# Mutating an antibody Fv against a Rhodohalobacter DUF4242 protein

The target was a DUF4242 domain-containing protein from Rhodohalobacter sp. SW132. Its modelled site combined charge-rich helices with loops bearing hydrophobic residues and an aspartate. Computation alone decided whether each mutation strengthened, weakened or maintained binding, and the structures were likewise calculated, not measured.

Target sequence: MPIYLPLKQYSNKKVPQNPKIYVMPKFVIERDLPGIHALNERDKKAAALNSYRAAKEIGPEIHWIHSYISKDKSHCVYVADNIDLVRKHADHADAPITNIFEIDYVLEITSSEGA

Starting Fv: VH: QVQLTESGPGLVAPSQSLSITCTVSGFSLTAYNVHWVRQPPGKGLEWLVVIYMLGRTYYNSALKSRLSISKDNSKSQVFLKMNSLQTDDTAMYYCARMSFPEYWGQGTTLTVSS VL: DIELTQSPATLSVTPGDSVSLSCRASQSVEDYLHWYQQKSHESPRLLIKYASTRVSGIPSRFSGSGSGTDFTLSINSVETEDFGMYFCQQSKQLPRTFGGGTKLEIK

The two are predicted to dock like this:
């Protein structure tokens, strides 16, 4: 199910052709971060706080959702009005970008319901 | 309270090596990156290097052959080393945390003179 | 490397004057351009981030504009505490680079 957000102060943005519900685009930042899997709990909390602060500083047009951490990589998930806000989030957090891409859809078990 | 403090030798002869220490408090070096920036007297700022929270480094390519950066997370210290010093390495040296909000140290002066 | 060129090198003004400082990038930095103030014997202080966003606590007389390669810092009605050096800095790519600075001095 897509994330539904109320239509807000989007006056400078292209209005969707069917504006009943505006669904913010979703993005992933992939980061090469050798050793990231071994962070202790204190440093995980600090990293999360840094990500949260960066999003709050930009404003309501971007939300950090969560991050998936593997051995030497992170995949950080955002919803945002556009990709430029996601790049700004990374710059506010002083965090590298290896790749960044938009998610067209999420395929999950609930996608099979109603068939 | 976040604070960064640089300390170094002050005066060094040409061709010798420099070691400057950035001591941090109020945050963990395993959770934040630290940058080094220098400023020659009366001149602009030159970015030197970053050490990431996990130890990866990126150097300004113009200085890479002479710079190294390391840190001791348990002592909250970052070490900047520079070899083959010349008189034009004379500058104020700053360490900074450049995630939001941004914090800079007060700087330490290095003079390279015979 | 992205070169930032600031002009003029020096502005001599009387308190109450309004001024504009220019920063030009050698290639597009989009809006990844930031402005710093540096007073004598102090570390840099971030004033404006991303071309036009004033950092919390910075007086409203400071404003920034521009995108791409051409940027302006404006100070409306200069106050005595505003005298000092002003630098632009880009974060579009590594290495981060700074302009050569504009000195704002009392006439």
């Amino acid at each position: 199910m897509p994330i539904y957000l109320p239509l807000k102060q989007y006056s400078n943005k292209k209005v969707p052709q069917n504006p009943k519900i505006y669904v913010m685009p979703k993005f992933v930042i992939e980061r090469d971060l050798p050793g990231i899997h071994a962070l202790n709990e204190r440093d995980k909390k600090a990293a999360a706080l840094n990500s949260y602060r960066a999003a709050k500083e930009i404003g309501p047009e971007i939300h950090w959702i969560h991050s998936y951490i593997s051995k030497d990589k992170s995949h950080c998930v955002y919803v945002a009005d556009n990709i430029d806000l996601v790049r700004k989030h990374a710059d506010h957090a002083d965090a590298p970008i290896t790749n960044i891409f938009e998610i067209d859809y999420v395929l999950e078990i609930t996608s099979s319901e109603g068939a | 309270q976040v604070q960064l403090t640089e300390s170094g030798p002050g005066l060094v002869a040409p061709s010798q090596s420099l070691s400057i220490t950035c001591t941090v408090s109020g945050f963990s070096l395993t959770a934040y990156n630290v940058h080094w920036v220098r400023q020659p007297p009366g001149k602009g700022l030159e970015w030197l290097v970053v050490i990431y929270m996990l130890g990866r480094t990126y150097y300004n390519s113009a200085l890479k052959s002479r710079l190294s950066i390391s840190k001791d997370n348990s002592k909250s210290q970052v070490f900047l080393k520079m070899n083959s010093l010349q008189t034009d390495d004379t500058a104020m040296y700053y360490c900074a945390r450049m995630s939001f909000p941004e914090y800079w140290g007060q700087g330490t002066t290095l003079t390279v003179s015979s | 490397d992205i070169e930032l060129t600031q002009s003029p090198a020096t502005l001599s003004v009387t308190p109450g004057d309004s001024v504009s400082l220019s920063c030009r990038a050698s290639q597009s930095v989009e809006d990844y351009l930031h402005w710093y103030q540096q007073k004598s014997h102090e570390s840099p202080r971030l004033l404006i981030k991303y071309a036009s966003t004033r950092v919390s606590g910075i007086p409203s007389r400071f404003s920034g504009s521009g995108s791409g390669t051409d940027f302006t810092l404006s100070i409306n009605s200069v106050e005595t505490e505003d005298f000092g050096m002003y630098f632009c800095q880009q974060s579009k790519q590594l290495p981060r680079t700074f302009g050569g600075g504009t000195k704002l001095e009392i006439k």

Numbering is sequential along each chain, and antibody residues are marked heavy or light. Each round began from the parent sequence, the best design up to that point.

## Round 1: Heavy Phe100 and light Tyr50

Mutating heavy phenylalanine 100 to tyrosine and light tyrosine 50 to phenylalanine was predicted to diminish binding. In CDR-H3, heavy Tyr100 stayed against target His92 but lost the packing on Glu57. In CDR-L2, light Tyr50 had rested on target Lys88, Asp91 and His92, hydrogen bonding to the last two, whereas phenylalanine only lay against His92. The pose also shifted, obscuring each mutation's contribution.

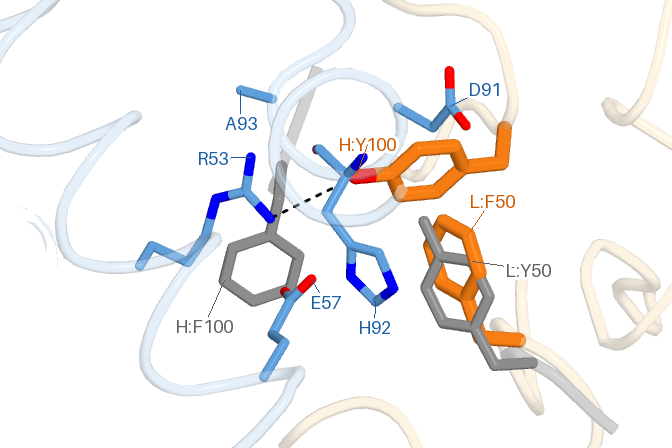
Heavy phenylalanine 100 to tyrosine and light tyrosine 50 to phenylalanine, with the old binder overlaid on the new pose, old side chains gray, new ones orange, and target residues including Glu57, Asp91 and His92 blue. Dashes in these pictures mark polar contacts in a single prediction; some don't hold up in repeat predictions, and the text doesn't count them.

## Round 2: Heavy Tyr52 and light Tyr50

Heavy tyrosine 52 to valine, paired with light tyrosine 50 to phenylalanine, was predicted to diminish binding sharply. No reliable pose emerged. The pair removed a CDR-H2 ring that lay against target Pro96 and the hydroxyl facing target Asp91 and His92, and either loss could have mattered.

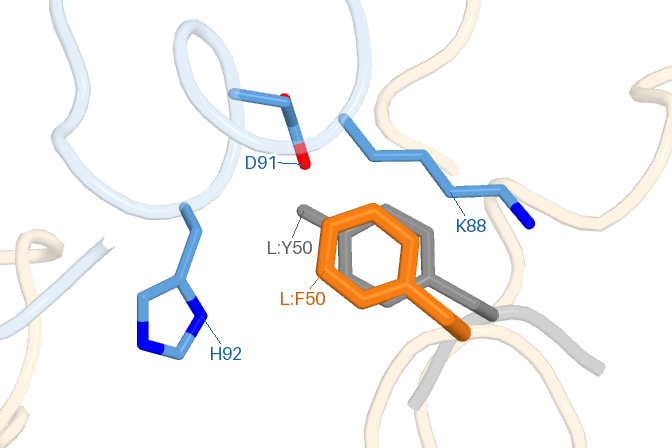
Light tyrosine 50 to phenylalanine beside target Lys88, Asp91 and His92.

## Round 3: Heavy Ser28

Changing heavy serine 28 to histidine was predicted to boost binding. This CDR-H1 position traded a hydrogen bond to target Asp43 for packing against Arg42. Heavy Thr30 also gained a hydrogen bond to target Arg42, and heavy Met53 met target Leu39, suggesting that the larger side chain helped seat the neighboring loops. The variant became the parent sequence.

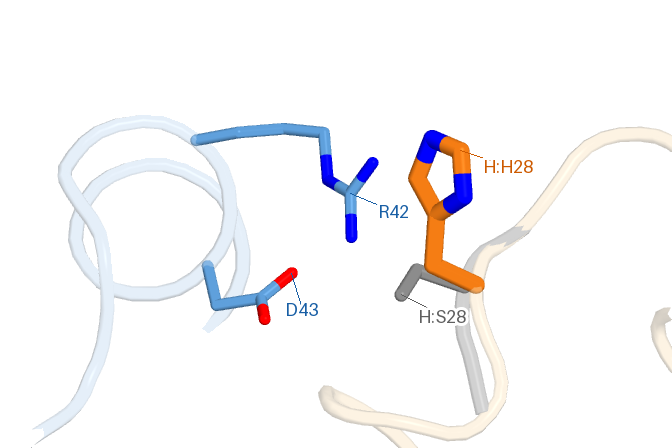
Heavy serine 28 to histidine beside target Arg42 and Asp43.

## Round 4: Heavy Tyr32 and Leu54

Together, heavy tyrosine 32 to phenylalanine and heavy leucine 54 to phenylalanine were predicted to diminish binding greatly. Heavy Phe32 in CDR-H1 lost the hydrogen bond to target Arg53 and only grazed Asn50, where tyrosine had packed. Heavy Phe54 in CDR-H2 kept contact with target Leu33 and Ile36 but exchanged Gly35 for Leu39. The two effects could not be separated.

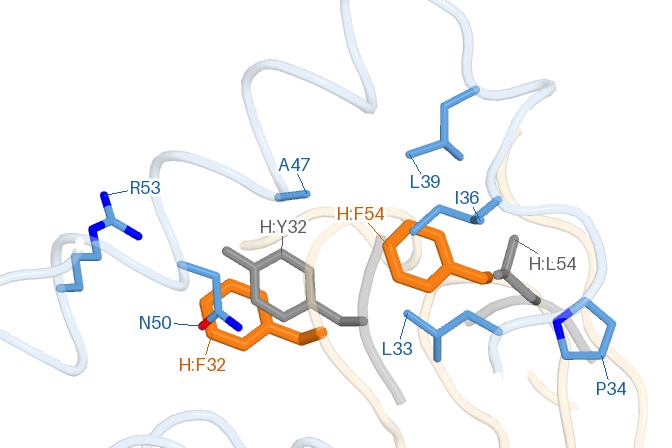
Heavy tyrosine 32 and leucine 54, each to phenylalanine, with target Leu33, Ile36, Leu39, Asn50 and Arg53.

## Round 5: Heavy Thr30 and Asn33

Predicted binding diminished steeply with heavy threonine 30 to methionine and heavy asparagine 33 to glutamate. The complex could not be modelled confidently. In the parent sequence, heavy Thr30 hydrogen bonded to target Arg42 and Asp43, and heavy Asn33 to the side chain and backbone of target Asp94. Methionine lacked the hydroxyl, and glutamate may have been repelled by the aspartate.

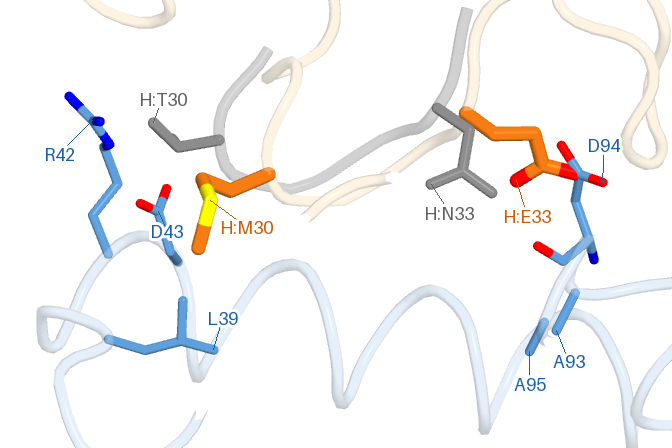
Heavy threonine 30 to methionine and asparagine 33 to glutamate, overlaid on the earlier pose near target Arg42, Asp43 and Asp94.

## Round 6: Light Tyr50

On its own, light tyrosine 50 to phenylalanine was predicted to diminish binding severely. The ring still rested on target Lys88, Asp91 and His92, but the hydrogen bonds to the last two vanished. Heavy-chain contacts with target Arg53 and Leu39 were also lost. Since only a hydroxyl had been removed, its bonds probably anchored this part of the interface.

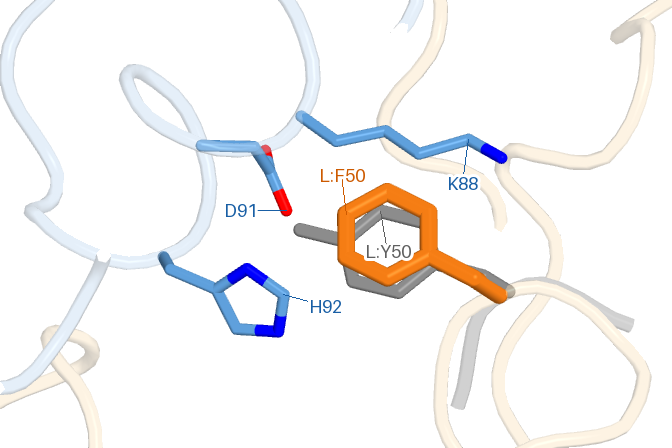
Light tyrosine 50 to phenylalanine with target Lys88, Asp91 and His92.

## Round 7: Light Tyr50 and Ser91

Light tyrosine 50 to lysine with light serine 91 to asparagine was predicted to diminish binding greatly. Both original residues had hydrogen bonded to target Asp91. Lysine could in principle pair with that acid, but offered no ring for packing. Without a dependable pose, the cause remained uncertain.

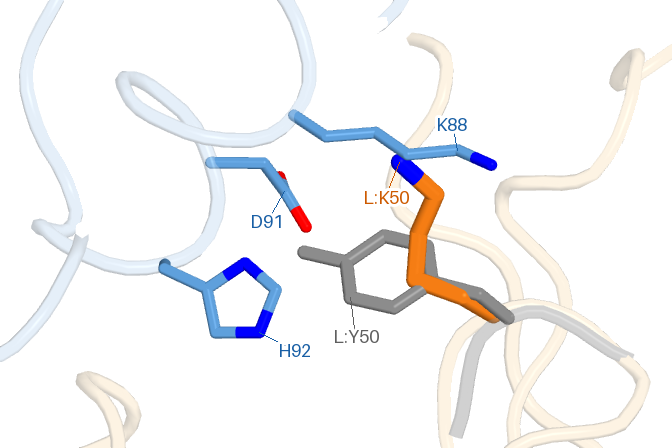
Light tyrosine 50 to lysine, overlaid on the earlier pose near target Lys88, Asp91 and His92.

## Round 8: Heavy Thr30

The mutation of heavy threonine 30 to asparagine was predicted to diminish binding. The amide kept a hydrogen bond to target Asp43 and packed against it, but lost the bond to Arg42. Heavy Ala31 gained contact with target Ala46, while heavy Met53 left target Leu39. Threonine's compact hydroxyl, both donor and acceptor, seemed better suited to bridging the oppositely charged neighbors.

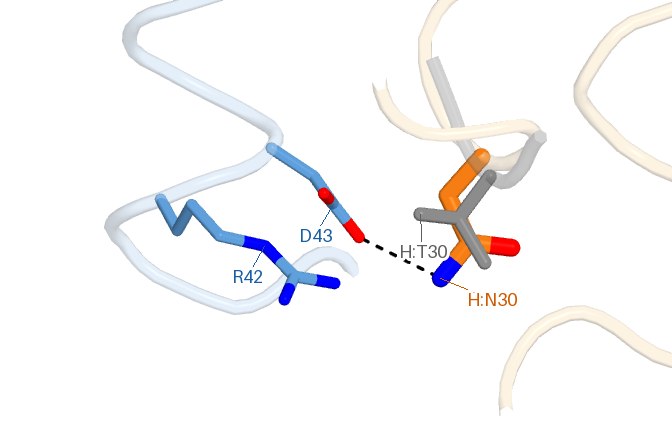
Heavy threonine 30 to asparagine beside target Arg42 and Asp43.

## Round 9: Heavy Leu54 and Phe100

Combining heavy leucine 54 to phenylalanine with heavy phenylalanine 100 to serine diminished predicted binding. Heavy Phe54 added contacts with target Pro34 and Leu39. Heavy Ser100 hydrogen bonded to target Glu57 and the His92 backbone but gave up the ring's packing on His92, and heavy Met53 lost target Leu39. The lost packing may have outweighed the new contacts, although neither mutation was isolated.

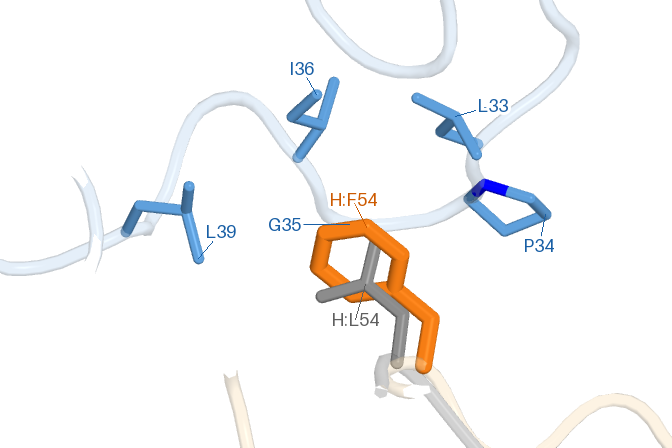
Heavy leucine 54 to phenylalanine with target Leu33, Pro34, Gly35, Ile36 and Leu39.

## Round 10: Heavy Tyr32 and Arg97

Heavy tyrosine 32 to isoleucine and heavy arginine 97 to glutamine were jointly predicted to diminish binding. Neither new residue contacted the target consistently. Glutamine removed a positive charge close to target Arg53, but any relief apparently failed to offset the losses, which included heavy Tyr32's packing on target Asn50 and its bond to Arg53.

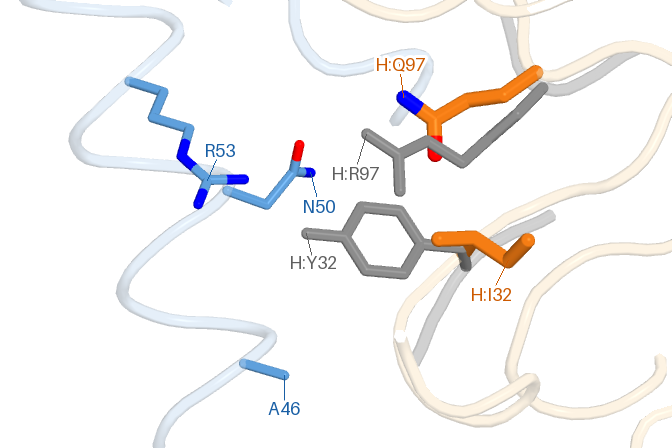
Heavy tyrosine 32 to isoleucine and arginine 97 to glutamine near target Ala46, Asn50 and Arg53.

## Round 11: Heavy Phe100

By itself, heavy phenylalanine 100 to tyrosine was predicted to diminish binding sharply. Phenylalanine had packed against target His92 and shared a backbone hydrogen bond with it, whereas the variant had no trustworthy pose. The hydroxyl may have fitted the original arrangement poorly, consistent with the shift in round 1, though the contacts did not explain that round's milder loss.

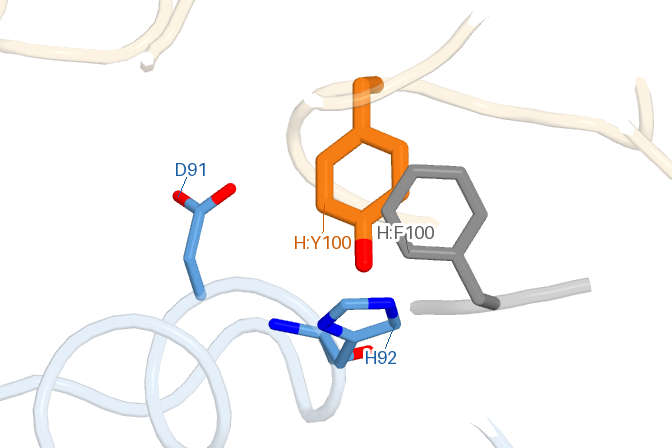
Heavy phenylalanine 100 to tyrosine, overlaid on the earlier pose beside target Asp91 and His92.

## Round 12: Heavy Tyr32 and light Tyr50

With heavy tyrosine 32 to alanine and light tyrosine 50 to isoleucine, binding was predicted to diminish greatly. The Fv could not be placed with confidence. The mutations removed rings and hydroxyls facing target Asn50 and Arg53 on one helix and Asp91 and His92 on another, plausibly loosening both patches.

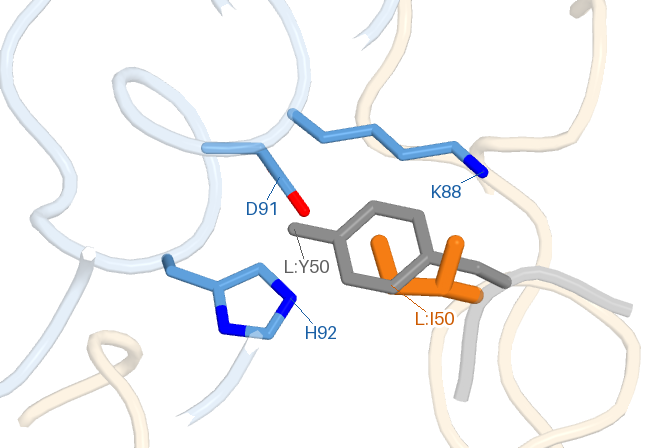
Light tyrosine 50 to isoleucine near target Lys88, Asp91 and His92.

## Round 13: Heavy Tyr32 and Arg56

Heavy tyrosine 32 to phenylalanine, paired with heavy arginine 56 to glutamine, was predicted to boost binding. Heavy Phe32 stayed against target Asn50 without the bond to Arg53. In CDR-H2, heavy Gln56 hydrogen bonded to the backbone of target Pro34, whereas arginine had made no lasting contact. That bond may have helped, but neither mutation was tested alone. Both joined heavy His28 in the parent sequence.

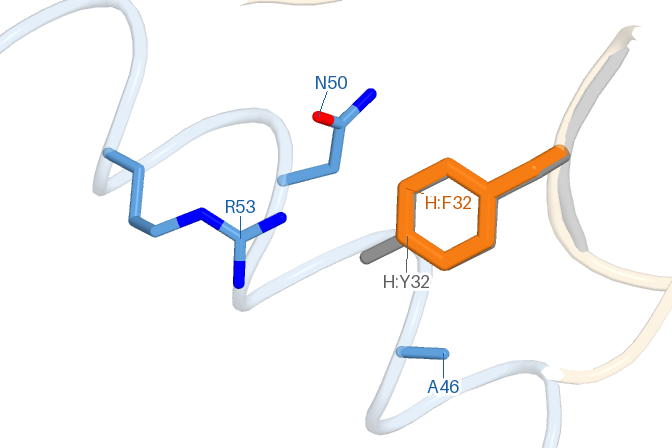
Heavy tyrosine 32 to phenylalanine beside target Ala46, Asn50 and Arg53.

## Round 14: Heavy Tyr52 and light Ser91

Mutating heavy tyrosine 52 to phenylalanine and light serine 91 to asparagine was predicted to diminish binding severely. Heavy Tyr52 had only brushed target Asp94 and Pro96, while light Ser91 in CDR-L3 had hydrogen bonded to target Asp91. As in round 7, no credible pose resulted, casting suspicion on the bulkier asparagine without isolating it.

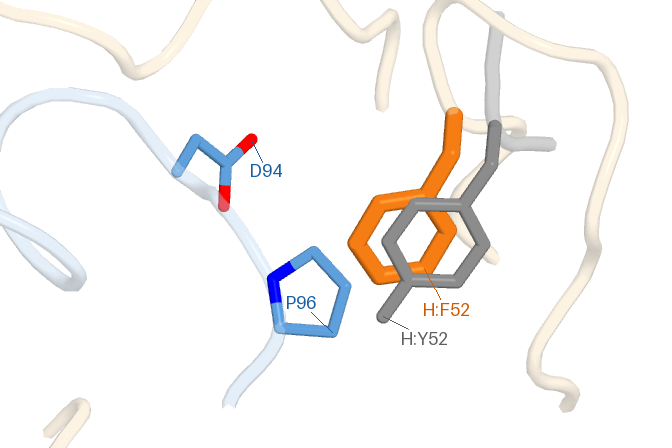
Heavy tyrosine 52 to phenylalanine near target Asp94 and Pro96.

## Round 15: Light Tyr32 and Tyr50

Light tyrosine 32 to asparagine plus light tyrosine 50 to phenylalanine greatly diminished predicted binding. Light Tyr32 in CDR-L1 had lain across target Lys88 and Asp91 and hydrogen bonded to the Lys88 backbone, but asparagine scarcely reached Asp91. Light Phe50 again lacked tyrosine's hydrogen bonds and also left target Lys88. Given round 6, that mutation could have explained much of the drop.

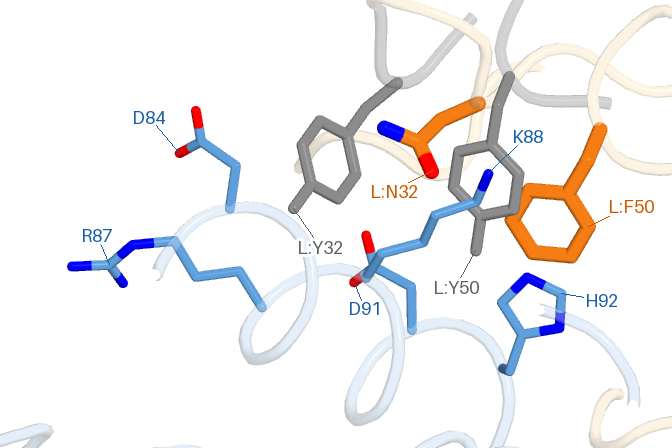
Light tyrosine 32 to asparagine and tyrosine 50 to phenylalanine with target Lys88, Asp91 and His92.

## Round 16: Light Tyr50

Changing light tyrosine 50 to leucine was predicted to diminish binding steeply. Leucine rested on target Lys88 and Asp91 but lost His92 and the hydrogen bonds. A new salt bridge from light Lys49 to target Asp91 did not compensate, again suggesting that hydrophobic bulk was insufficient on this polar helix.

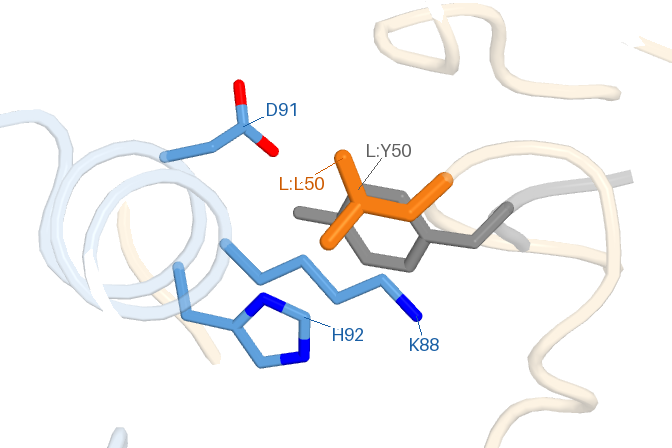
Light tyrosine 50 to leucine beside target Lys88, Asp91 and His92.

## Round 17: Light Tyr32

Light tyrosine 32 to leucine was predicted to diminish binding. The packing on target Lys88 and Asp91 and the bond to the Lys88 backbone disappeared, although light Lys49 gained packing on target His92. Leucine, like asparagine, was probably too short to engage the helix.

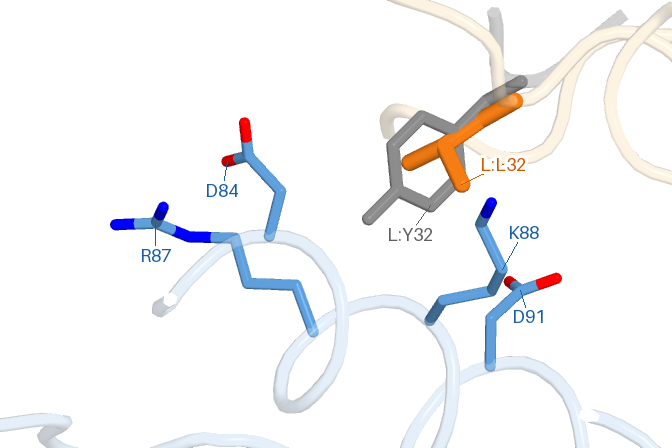
Light tyrosine 32 to leucine near target Asp84, Arg87, Lys88 and Asp91.

## The final design and what the target favored

The best design came from round 13 and carried three heavy-chain mutations: serine 28 to histidine, tyrosine 32 to phenylalanine and arginine 56 to glutamine. Together they were predicted to boost binding greatly over the start, with moderate confidence in the modelled interface.

Final Fv: VH: QVQLTESGPGLVAPSQSLSITCTVSGFHLTAFNVHWVRQPPGKGLEWLVVIYMLGQTYYNSALKSRLSISKDNSKSQVFLKMNSLQTDDTAMYYCARMSFPEYWGQGTTLTVSS VL: DIELTQSPATLSVTPGDSVSLSCRASQSVEDYLHWYQQKSHESPRLLIKYASTRVSGIPSRFSGSGSGTDFTLSINSVETEDFGMYFCQQSKQLPRTFGGGTKLEIK

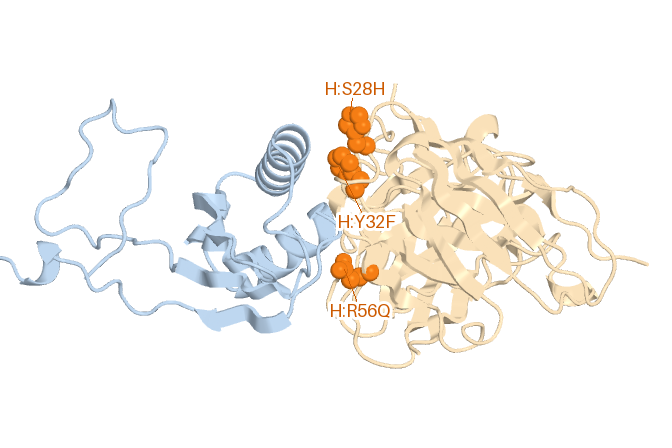
The whole final complex, with the target pale blue, the binder pale orange and the side chains differing from the start as orange spheres.

The predictions favored aromatic rings with well-placed hydrogen bonds against target Lys88, Asp91 and His92. Single mutations supported tyrosine at light 50 and light 32, and phenylalanine at heavy 100. Heavy Asn33, heavy His35 and light Arg96 supplied polar partners for target Asp94, while light Asp31 and Lys49 formed salt bridges with target Lys88 and Glu57, respectively, though none was tested individually.

Near target Arg42 and Asp43, the predictions favored histidine's ring at heavy 28 and threonine's hydroxyl at heavy 30. Heavy Phe32 and Gln56 were favored as a pair, providing packing on target Asn50 and a bond to the Pro34 backbone.

The predictions argued most clearly against replacing light Tyr50 or adding a hydroxyl to heavy Phe100. Glutamate at heavy 33, phenylalanine in place of heavy Leu54, asparagine at light 91 and replacements of heavy Tyr52 also appeared only in disfavored designs, but always alongside another mutation.